Ranking antibody variants against a bacterial mRNA interferase

The target is a bacterial mRNA interferase, an enzyme that cleaves messenger RNA. Its binding site spans several strands and the neighbouring loops, and the binder is an antibody Fv. All structures and binding effects described here are computational predictions, not measurements.

Target sequence, possibly a single domain: MAWRVKKLTPKRYEIYFADLNPTAGSEISKIRPVVIISDDAMNKYLETVVICPITSKIHPTWRSRLQIDCAGKQSEIAVDQIRTISKTRLKQKVDQLSNPQASQLRRMITEMYGE

Starting antibody: VH: QVQLVQSGAEVKKPGASVKVSCKASGYTFTRDGMHWVRQAPGQGLEWMGRIGNNSDTAKYAPRLQDRVTMTRDTSTSTVYMELSSLRSEDTAVYYCARLAFWQEDNIFGEMYWGQGTTVTVSS VL: DVVMTQSPLSLPVTLGQPASISCKSSQSLVDYDDLTFLNWFQQRPGQSPRRLIYKVSNRDSGVPDRFSGSGSGTDFTLKISRVEAEDVGVYYCMQLDDLPYTFGQGTRLEIK

This is the structural model for those sequences.
Amino acid sequence: MAWRVKKLTPKRYEIYFADLNPTAGSEISKIRPVVIISDDAMNKYLETVVICPITSKIHPTWRSRLQIDCAGKQSEIAVDQIRTISKTRLKQKVDQLSNPQASQLRRMITEMYGE
Amino acid sequence: QVQLVQSGAEVKKPGASVKVSCKASGYTFTRDGMHWVRQAPGQGLEWMGRIGNNSDTAKYAPRLQDRVTMTRDTSTSTVYMELSSLRSEDTAVYYCARLAFWQEDNIFGEMYWGQGTTVTVSS
Amino acid sequence: DVVMTQSPLSLPVTLGQPASISCKSSQSLVDYDDLTFLNWFQQRPGQSPRRLIYKVSNRDSGVPDRFSGSGSGTDFTLKISRVEAEDVGVYYCMQLDDLPYTFGQGTRLEIK
Repeated sequence: MAWRVKKLTPKRYEIYFADLNPTAGSEISKIRPVVIISDDAMNKYLETVVICPITSKIHPTWRSRLQIDCAGKQSEIAVDQIRTISKTRLKQKVDQLSNPQASQLRRMITEMYGE
Repeated sequence: QVQLVQSGAEVKKPGASVKVSCKASGYTFTRDGMHWVRQAPGQGLEWMGRIGNNSDTAKYAPRLQDRVTMTRDTSTSTVYMELSSLRSEDTAVYYCARLAFWQEDNIFGEMYWGQGTTVTVSS
Repeated sequence: DVVMTQSPLSLPVTLGQPASISCKSSQSLVDYDDLTFLNWFQQRPGQSPRRLIYKVSNRDSGVPDRFSGSGSGTDFTLKISRVEAEDVGVYYCMQLDDLPYTFGQGTRLEIK
């Protein structure tokens, strides 16, 4: 094949376009940005990553949604829709969370899923 | 009927700084971020960076990242690009441009460019 | 950085004749379900740039159908089926696949 698919070693808190199809019910689907939330050691050695989808449909009062800027577009991270996906679903990198945004995301994940 | 209106031309000496403004006007201003692109006389286009909906989401071209700062004033719908430690090769027309390349039902949206701001750096 | 190389850099064309501009990237751009972020811009003399084509082949609103784009991987082409006087200007390809975003050097289209 003449063209090159980018070899990816995704890092935690990087944002990529990803193909989330197929899905069921109210799961966020389609090709869209996702943020990598799995640890860099896992991302280096496993064939999968753990992600949260990103949507431009804003619901600022929903406790499961973190408001961010994604590649210049006001967006939100859907923390309620954490998924494991194959690295092969990741396409191009489009953005990365800032340190404050990453901290907010960790707090929200802990509040929703941890102690 | 979105319009991007930039501040006027500037003449600067080497070592100075310049701050160019880009004000969005019109009733249907979008939430997309703002890009800055420059063009030296007789030369091509160079992407300088973008700023999103808040200042801590700015991304800069690596060649310029130590000298460029982009900020946003949401109360006036204005973005700013400041370039410091000016050199003669910074002489260029500076454009702001709205360029969104994703949203839920469309990967690319409408595009708008400012009219350009000429910055001349001379001794 | 992804280097975008255009050819030719100068393109004199007789009115009514076709024109073709090549743009080659130093690395393959993502080609997945209309996710190839390769755009074409036109800059008329004394004006700001204007987007003509986005994602390789999609014409922007108000762009005449004599403009078309094609390509994949590293090789992309902008074609004008019949050049008109208003087409005079400089044409740029731009990749938005990898940061920093980069433009080609530009192709100056002139009427003979």

Antibody residues carry H: for the heavy chain or L: for the light chain, and residues without a prefix belong to the target. Numbering is sequential along each chain and follows no antibody scheme. Each candidate is built on, and compared with, the working design, meaning the best so far.

1. The edit is H:Asp32→Arg in CDR-H1, where the aspartate forms a salt bridge with Lys73. Once this edit is made, binding is expected to decrease sharply relative to the starting antibody, which remains the working design. The candidate cannot be placed reliably on the target, but the likely problem is that an attraction to Lys73 becomes a repulsion.

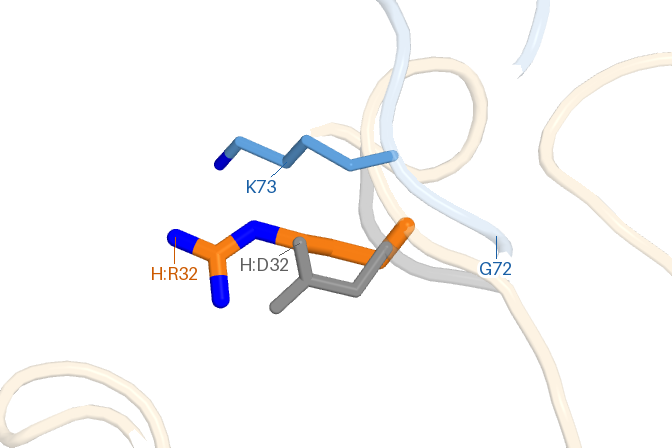
H:Asp32→Arg overlaid on the starting pose near Gly72 and Lys73, with the old side chain gray, the new one orange and target residues blue. Throughout, dashed lines are the polar contacts of just the one model drawn; the text follows the consensus of the predictions, so the two can differ.

2. Next comes H:Arg31→Thr/H:Trp102→Met. The CDR-H1 arginine lies against Gln74 and hydrogen-bonds to its backbone, close to the like charge of Lys73. The CDR-H3 tryptophan nestles among residues including Phe17, Pro33, Cys70 and Lys73, and hydrogen-bonds to the Cys70 backbone. When you put both edits into the binder, predicted affinity falls, so neither is kept. No dependable pose emerges. Methionine probably cannot replace the broad indole ring, although the arginine's lost contacts may also count.

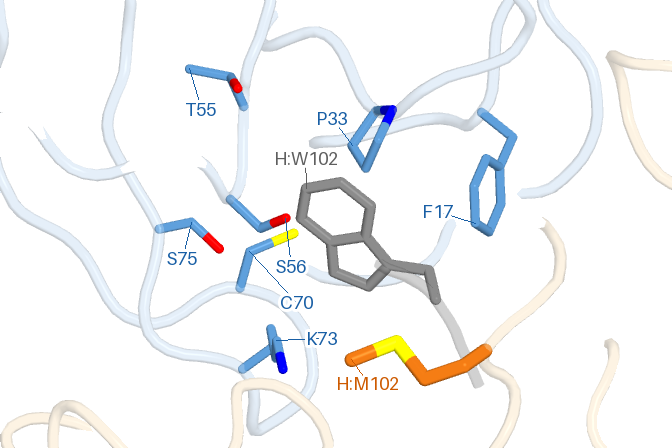
H:Trp102→Met overlaid on the starting pose among Phe17, Pro33, Cys70 and Lys73.

3. This candidate carries L:Phe37→Tyr/L:Asp97→Glu. The CDR-L1 phenylalanine rests on Phe17 and Gln92, while the CDR-L3 aspartate pairs with Lys6. With these edits, the binder is expected to bind less tightly, and the working design stands. The new contacts are uncertain. Both edits are conservative, yet an added hydroxyl or a longer acid could each disturb a close fit.

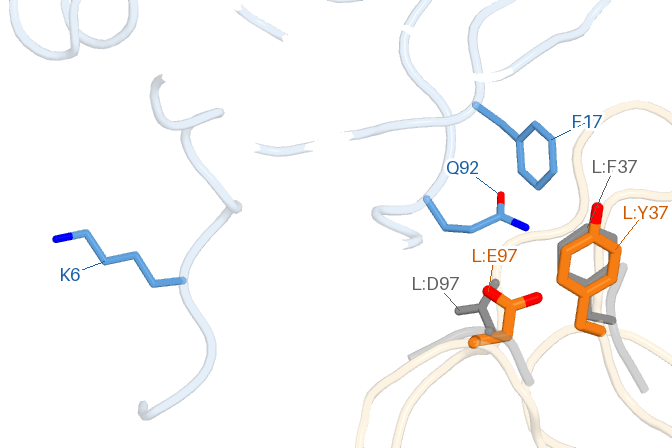
L:Phe37→Tyr/L:Asp97→Glu with Lys6, Phe17 and Gln92.

4. The edit is L:Gln27→Trp in CDR-L1, where the glutamine only grazes Arg4 and Lys6. It leaves the antibody a stronger predicted binder, and the candidate becomes the working design. The tryptophan lies along Arg4, Val5 and Lys6, while L:Ser28 stops packing against Arg4. Arginine and lysine have long hydrocarbon stems, so even this charged loop plausibly offers a good surface for a large, flat ring.

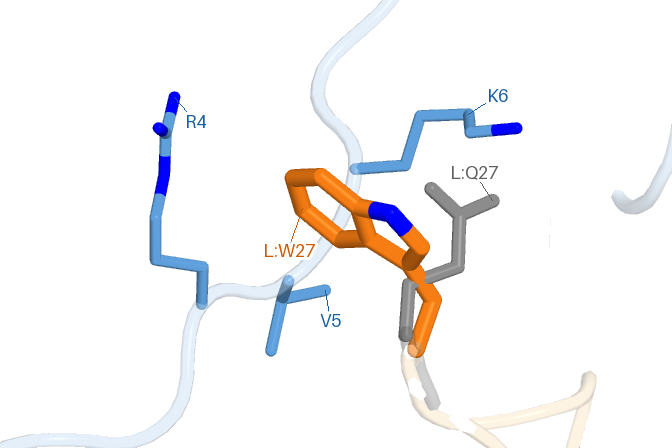
L:Gln27→Trp beside Arg4, Val5 and Lys6.

5. Also in CDR-L1, L:Val30→Ala trims a side chain that touches Lys91 and Gln92. This candidate is flagged as probably binding more loosely than the working design, and valine stays. Alanine still reaches Gln92 but not Lys91. In addition, L:Trp27 loses Val5, and L:Tyr32 loses its hydrogen bond and packing with Asp19, which suggests that the valine helps position the rest of its loop.

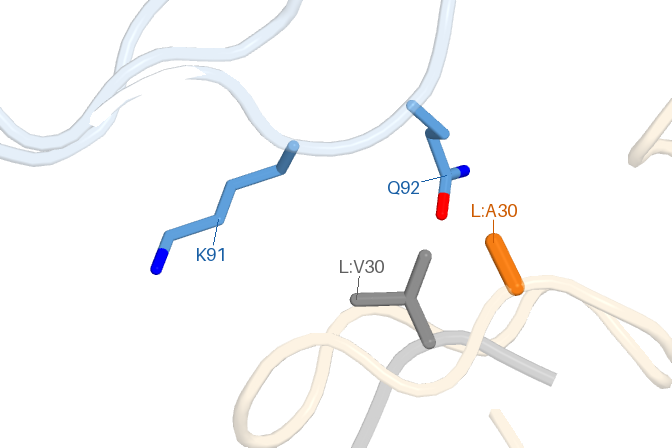
L:Val30→Ala beside Lys91 and Gln92.

6. Next comes H:Phe101→Arg/L:Asp98→Gly. The CDR-H3 phenylalanine sits against Phe17, Ala71 and Val94, and the CDR-L3 aspartate makes a salt bridge with Lys6. Once both are replaced, binding is expected to drop far below that of the working design, so the pair is discarded. There is no trustworthy pose to inspect. Putting a charge on a hydrophobic patch and deleting a salt bridge could both be costly, and their shares cannot be separated.

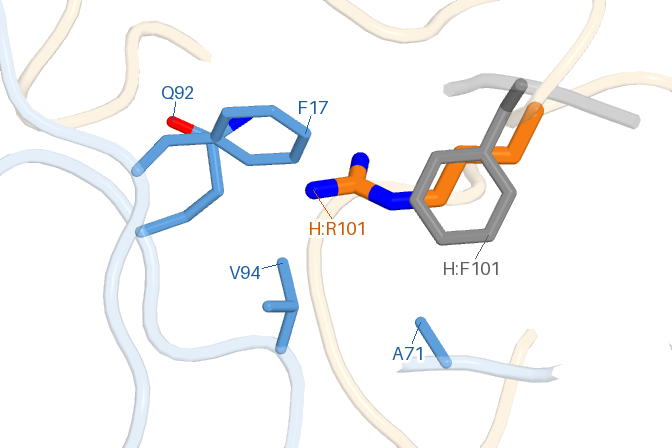
H:Phe101→Arg overlaid on the working design's pose near Phe17, Ala71, Gln92 and Val94.

7. The edit H:Asp32→Gln puts a longer, neutral amide in place of the acid paired with Lys73. When you put it into the binder, predicted affinity falls steeply, and aspartate is retained. The binding geometry is unresolved. The edit removes this design's only salt bridge to Lys73, and glutamine apparently offers nothing to compensate.

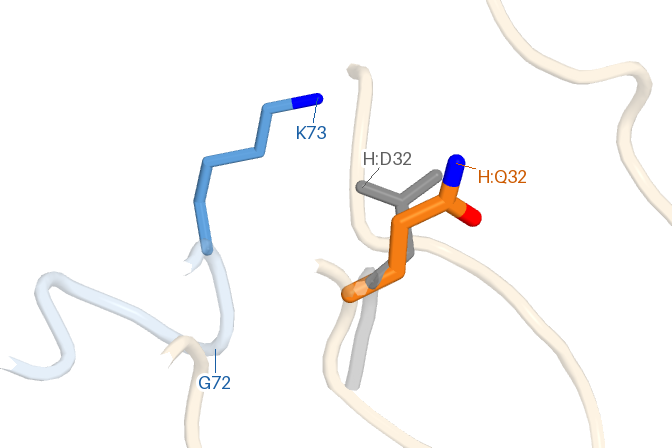
H:Asp32→Gln overlaid on the working design's pose near Gly72 and Lys73.

8. This candidate carries H:Gly33→Gln/L:Asp97→Ser. The CDR-H1 glycine shares a backbone-to-backbone hydrogen bond with Gly72, while the aspartate now only brushes Gln92 and Lys93. With these edits, the binder is expected to bind much less tightly, and neither goes forward. No reliable pose is available. Two backbones this close may leave no room for a glutamine side chain, though losing the light-chain acid could contribute.

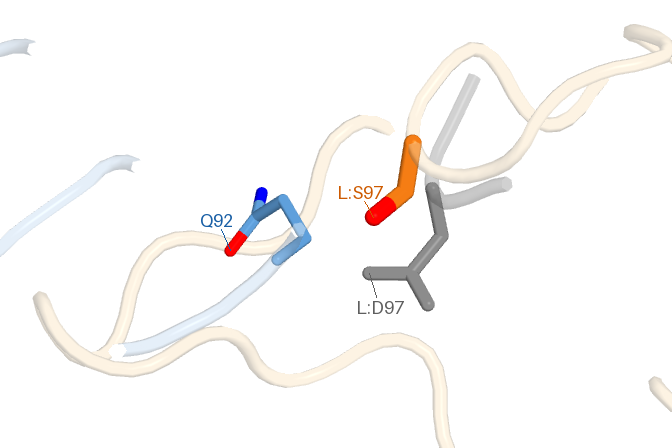
L:Asp97→Ser overlaid on the working design's pose beside Gln92.

9. Both edits in H:Ala100→Asp/H:Gln103→Asp fall in CDR-H3. The alanine has no consistent target contact, and the glutamine just skims Ser56 and Lys73. Together the edits leave the antibody a stronger predicted binder, and both enter the working design. H:Asp103 presses against Lys73 and forms a salt bridge with it, while H:Asp100 touches the same lysine lightly. Extra negative charge around Lys73 is the likely benefit, but neither edit is tested alone.

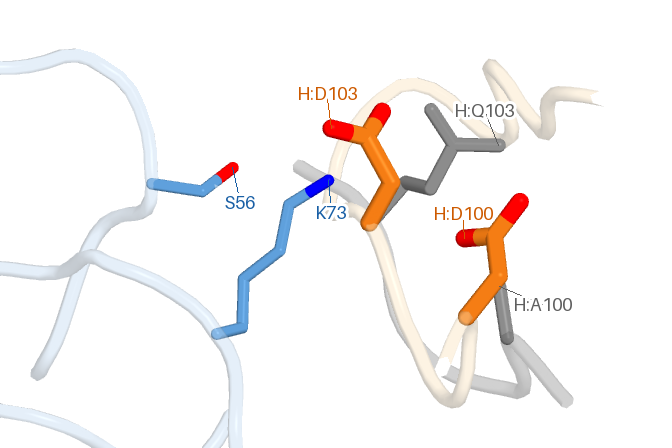
H:Ala100→Asp/H:Gln103→Asp with Ser56 and Lys73.

10. The edit is L:Tyr32→Trp in CDR-L1, where the tyrosine hydrogen-bonds to Asp19 and fits against Asp19, Ile31 and Lys91. The prediction flags it as probably looser than the working design, so tyrosine remains. Tryptophan keeps only the Lys91 contact. Its bulkier ring lacks the hydroxyl and seems unable to take up tyrosine's position beside Asp19 and Ile31.

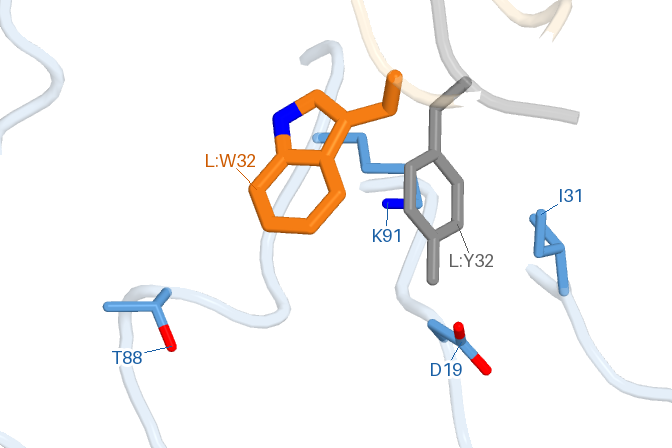
L:Tyr32→Trp among Asp19, Ile31, Thr88 and Lys91.

11. Next comes H:Gly52→Trp/L:Ser28→Val. The CDR-H2 glycine makes glancing contact with Asp69 and Gly72, and the CDR-L1 serine rests on Trp3. Once these edits are in place, binding is expected to decrease greatly, and the working design is unchanged. The candidate has no well-defined pose. A tryptophan where there was no side chain may collide with the target around Gly72, although the valine cannot be ruled out.

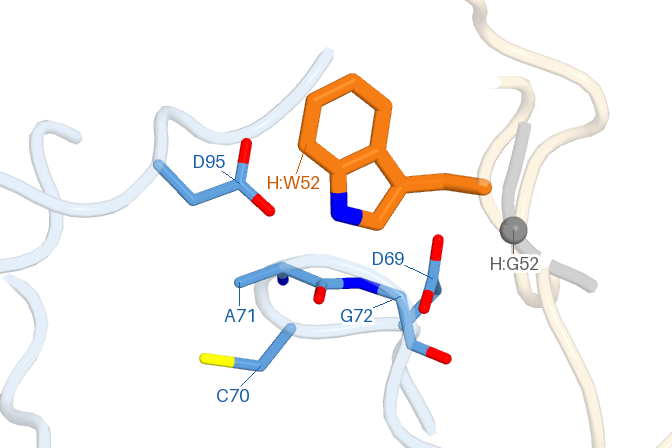
H:Gly52→Trp overlaid on the working design's pose near Asp69, Cys70, Ala71, Gly72 and Asp95.

12. The edit is H:Arg50→Leu in CDR-H2. The arginine touches Ala71, hydrogen-bonds to the Val94 backbone and forms a salt bridge with Asp95. When you put leucine there, predicted affinity rises, and this candidate becomes the working design. Leucine gives up both polar links but covers Ala71 and Gly72, and H:Asn54 gains a backbone hydrogen bond to Asp69. A nonpolar side chain may suit these small residues better, since arginine's bonds may not repay the cost of stripping water from its charge.

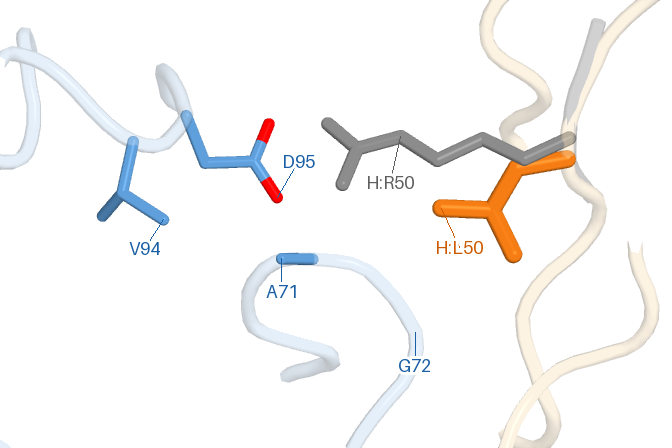
H:Arg50→Leu with Ala71, Gly72, Val94 and Asp95.

13. This candidate carries H:Trp102→Leu alone. The tryptophan contacts Phe17, Pro33, Cys70 and Lys73, with hydrogen bonds to the last two. With leucine, the binder is expected to bind far less tightly, so tryptophan stays. Leucine scarcely reaches Phe17, and the pose shifts. H:Glu104 loses its packing against Lys57, and H:Asp100 loses the salt bridge to Lys73 that it makes in the working design. The indole therefore appears to anchor CDR-H3, consistent with the earlier methionine candidate.

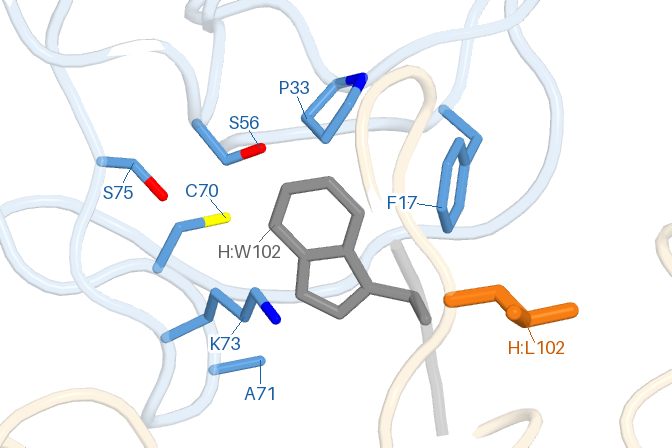
H:Trp102→Leu among Phe17, Pro33, Cys70 and Lys73.

14. Next comes H:Arg31→Asp/H:Asn53→Phe. The arginine holds Gln74 through packing and hydrogen bonds, and the CDR-H2 asparagine bonds through its backbone to Asp69. The pair leaves the antibody a much weaker predicted binder and is set aside. H:Phe53 keeps the backbone bond and adds packing against Asp69 and Gln74, but H:Asp31 hardly meets Gln74. The links from H:Asn54 to Asp69, from the H:Trp102 backbone to Lys73 and from L:Asp98 to Lys6 also break. These losses probably outweigh the new packing, and either edit could be responsible.

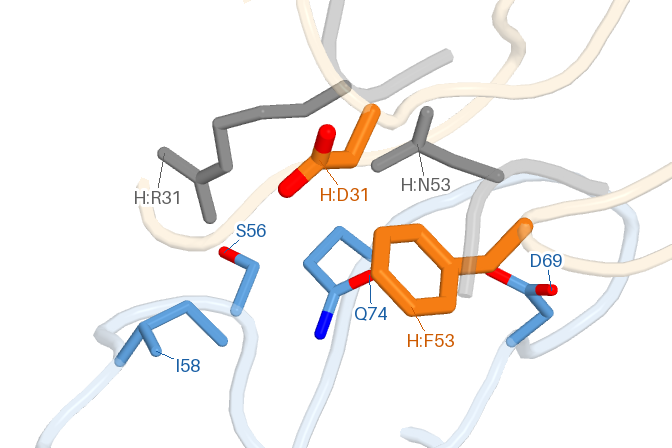
H:Arg31→Asp/H:Asn53→Phe with Ser56, Ile58, Asp69 and Gln74.

15. The edit H:Asp32→Tyr puts an aromatic ring in place of the CDR-H1 acid paired with Lys73. It is flagged as probably indistinguishable from the working design in predicted binding, so aspartate is kept. Tyrosine trades the salt bridge for packing against Lys73. H:Asn53 and H:Thr57 now lean on Asp69, while H:Asn54 loses its bond there and H:Arg31 comes near the like charge of Lys73. Ring packing may compensate in a way that arginine and glutamine do not, or the acids since added to CDR-H3 may make this aspartate less necessary.

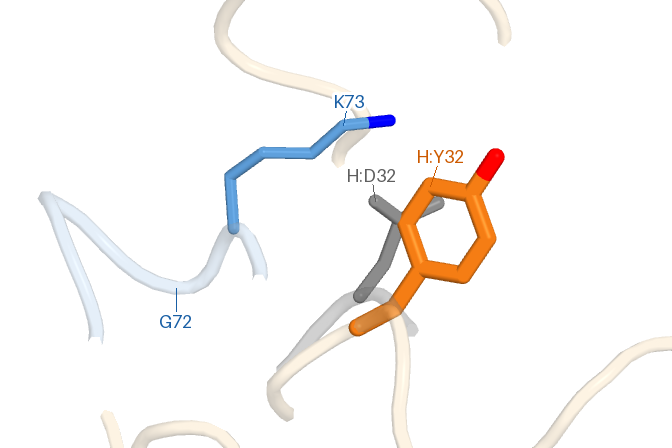
H:Asp32→Tyr beside Gly72 and Lys73.

The best design overall is candidate 12, which carries H:Arg50→Leu/H:Ala100→Asp/H:Gln103→Asp/L:Gln27→Trp. It is predicted to bind far better than the starting antibody, and its interface is modelled with confidence.

Final antibody: VH: QVQLVQSGAEVKKPGASVKVSCKASGYTFTRDGMHWVRQAPGQGLEWMGLIGNNSDTAKYAPRLQDRVTMTRDTSTSTVYMELSSLRSEDTAVYYCARLDFWDEDNIFGEMYWGQGTTVTVSS VL: DVVMTQSPLSLPVTLGQPASISCKSSWSLVDYDDLTFLNWFQQRPGQSPRRLIYKVSNRDSGVPDRFSGSGSGTDFTLKISRVEAEDVGVYYCMQLDDLPYTFGQGTRLEIK

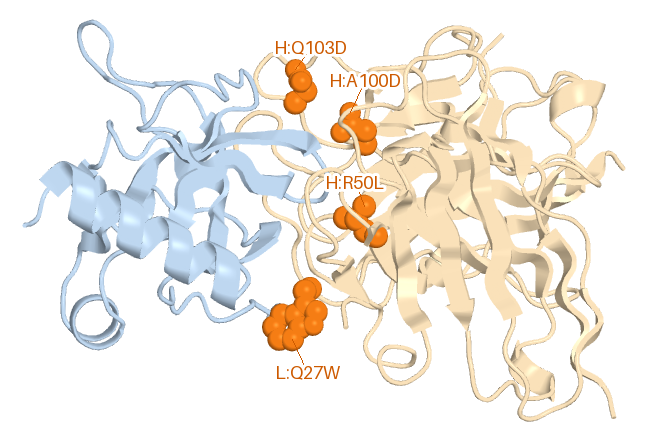
The final complex, with the target pale blue, the antibody pale orange and side chains that differ from the start as orange spheres.

Against this target, the predictions favor a tryptophan anchor, H:Trp102, among Phe17, Pro33, Cys70 and Lys73, with acids nearby. In the final model H:Asp32 and H:Asp100 pair with Lys73, a role H:Asp103 takes in an earlier one, and tyrosine can replace H:Asp32 in this setting. Further salt bridges join H:Glu104 to Arg32, H:Asp105 to Lys30 and Lys57, and L:Asp97 and L:Asp98 to Lys6, though none is tested alone.

Elsewhere they favor side chains that fit the surface closely: nonpolar H:Leu50 over Ala71 and Gly72, broad L:Trp27 along Arg4 to Lys6, branched L:Val30 by Gln92, and hydrogen-bonding L:Tyr32 at Asp19. They disfavor shrinking H:Trp102 or L:Val30, enlarging L:Tyr32, and replacing H:Asp32 with arginine or glutamine. More tentatively, because the evidence comes from paired edits, they argue against bulk at H:Gly33 or H:Gly52, a positive charge at H:Phe101, and giving up the hold of H:Arg31 on Gln74.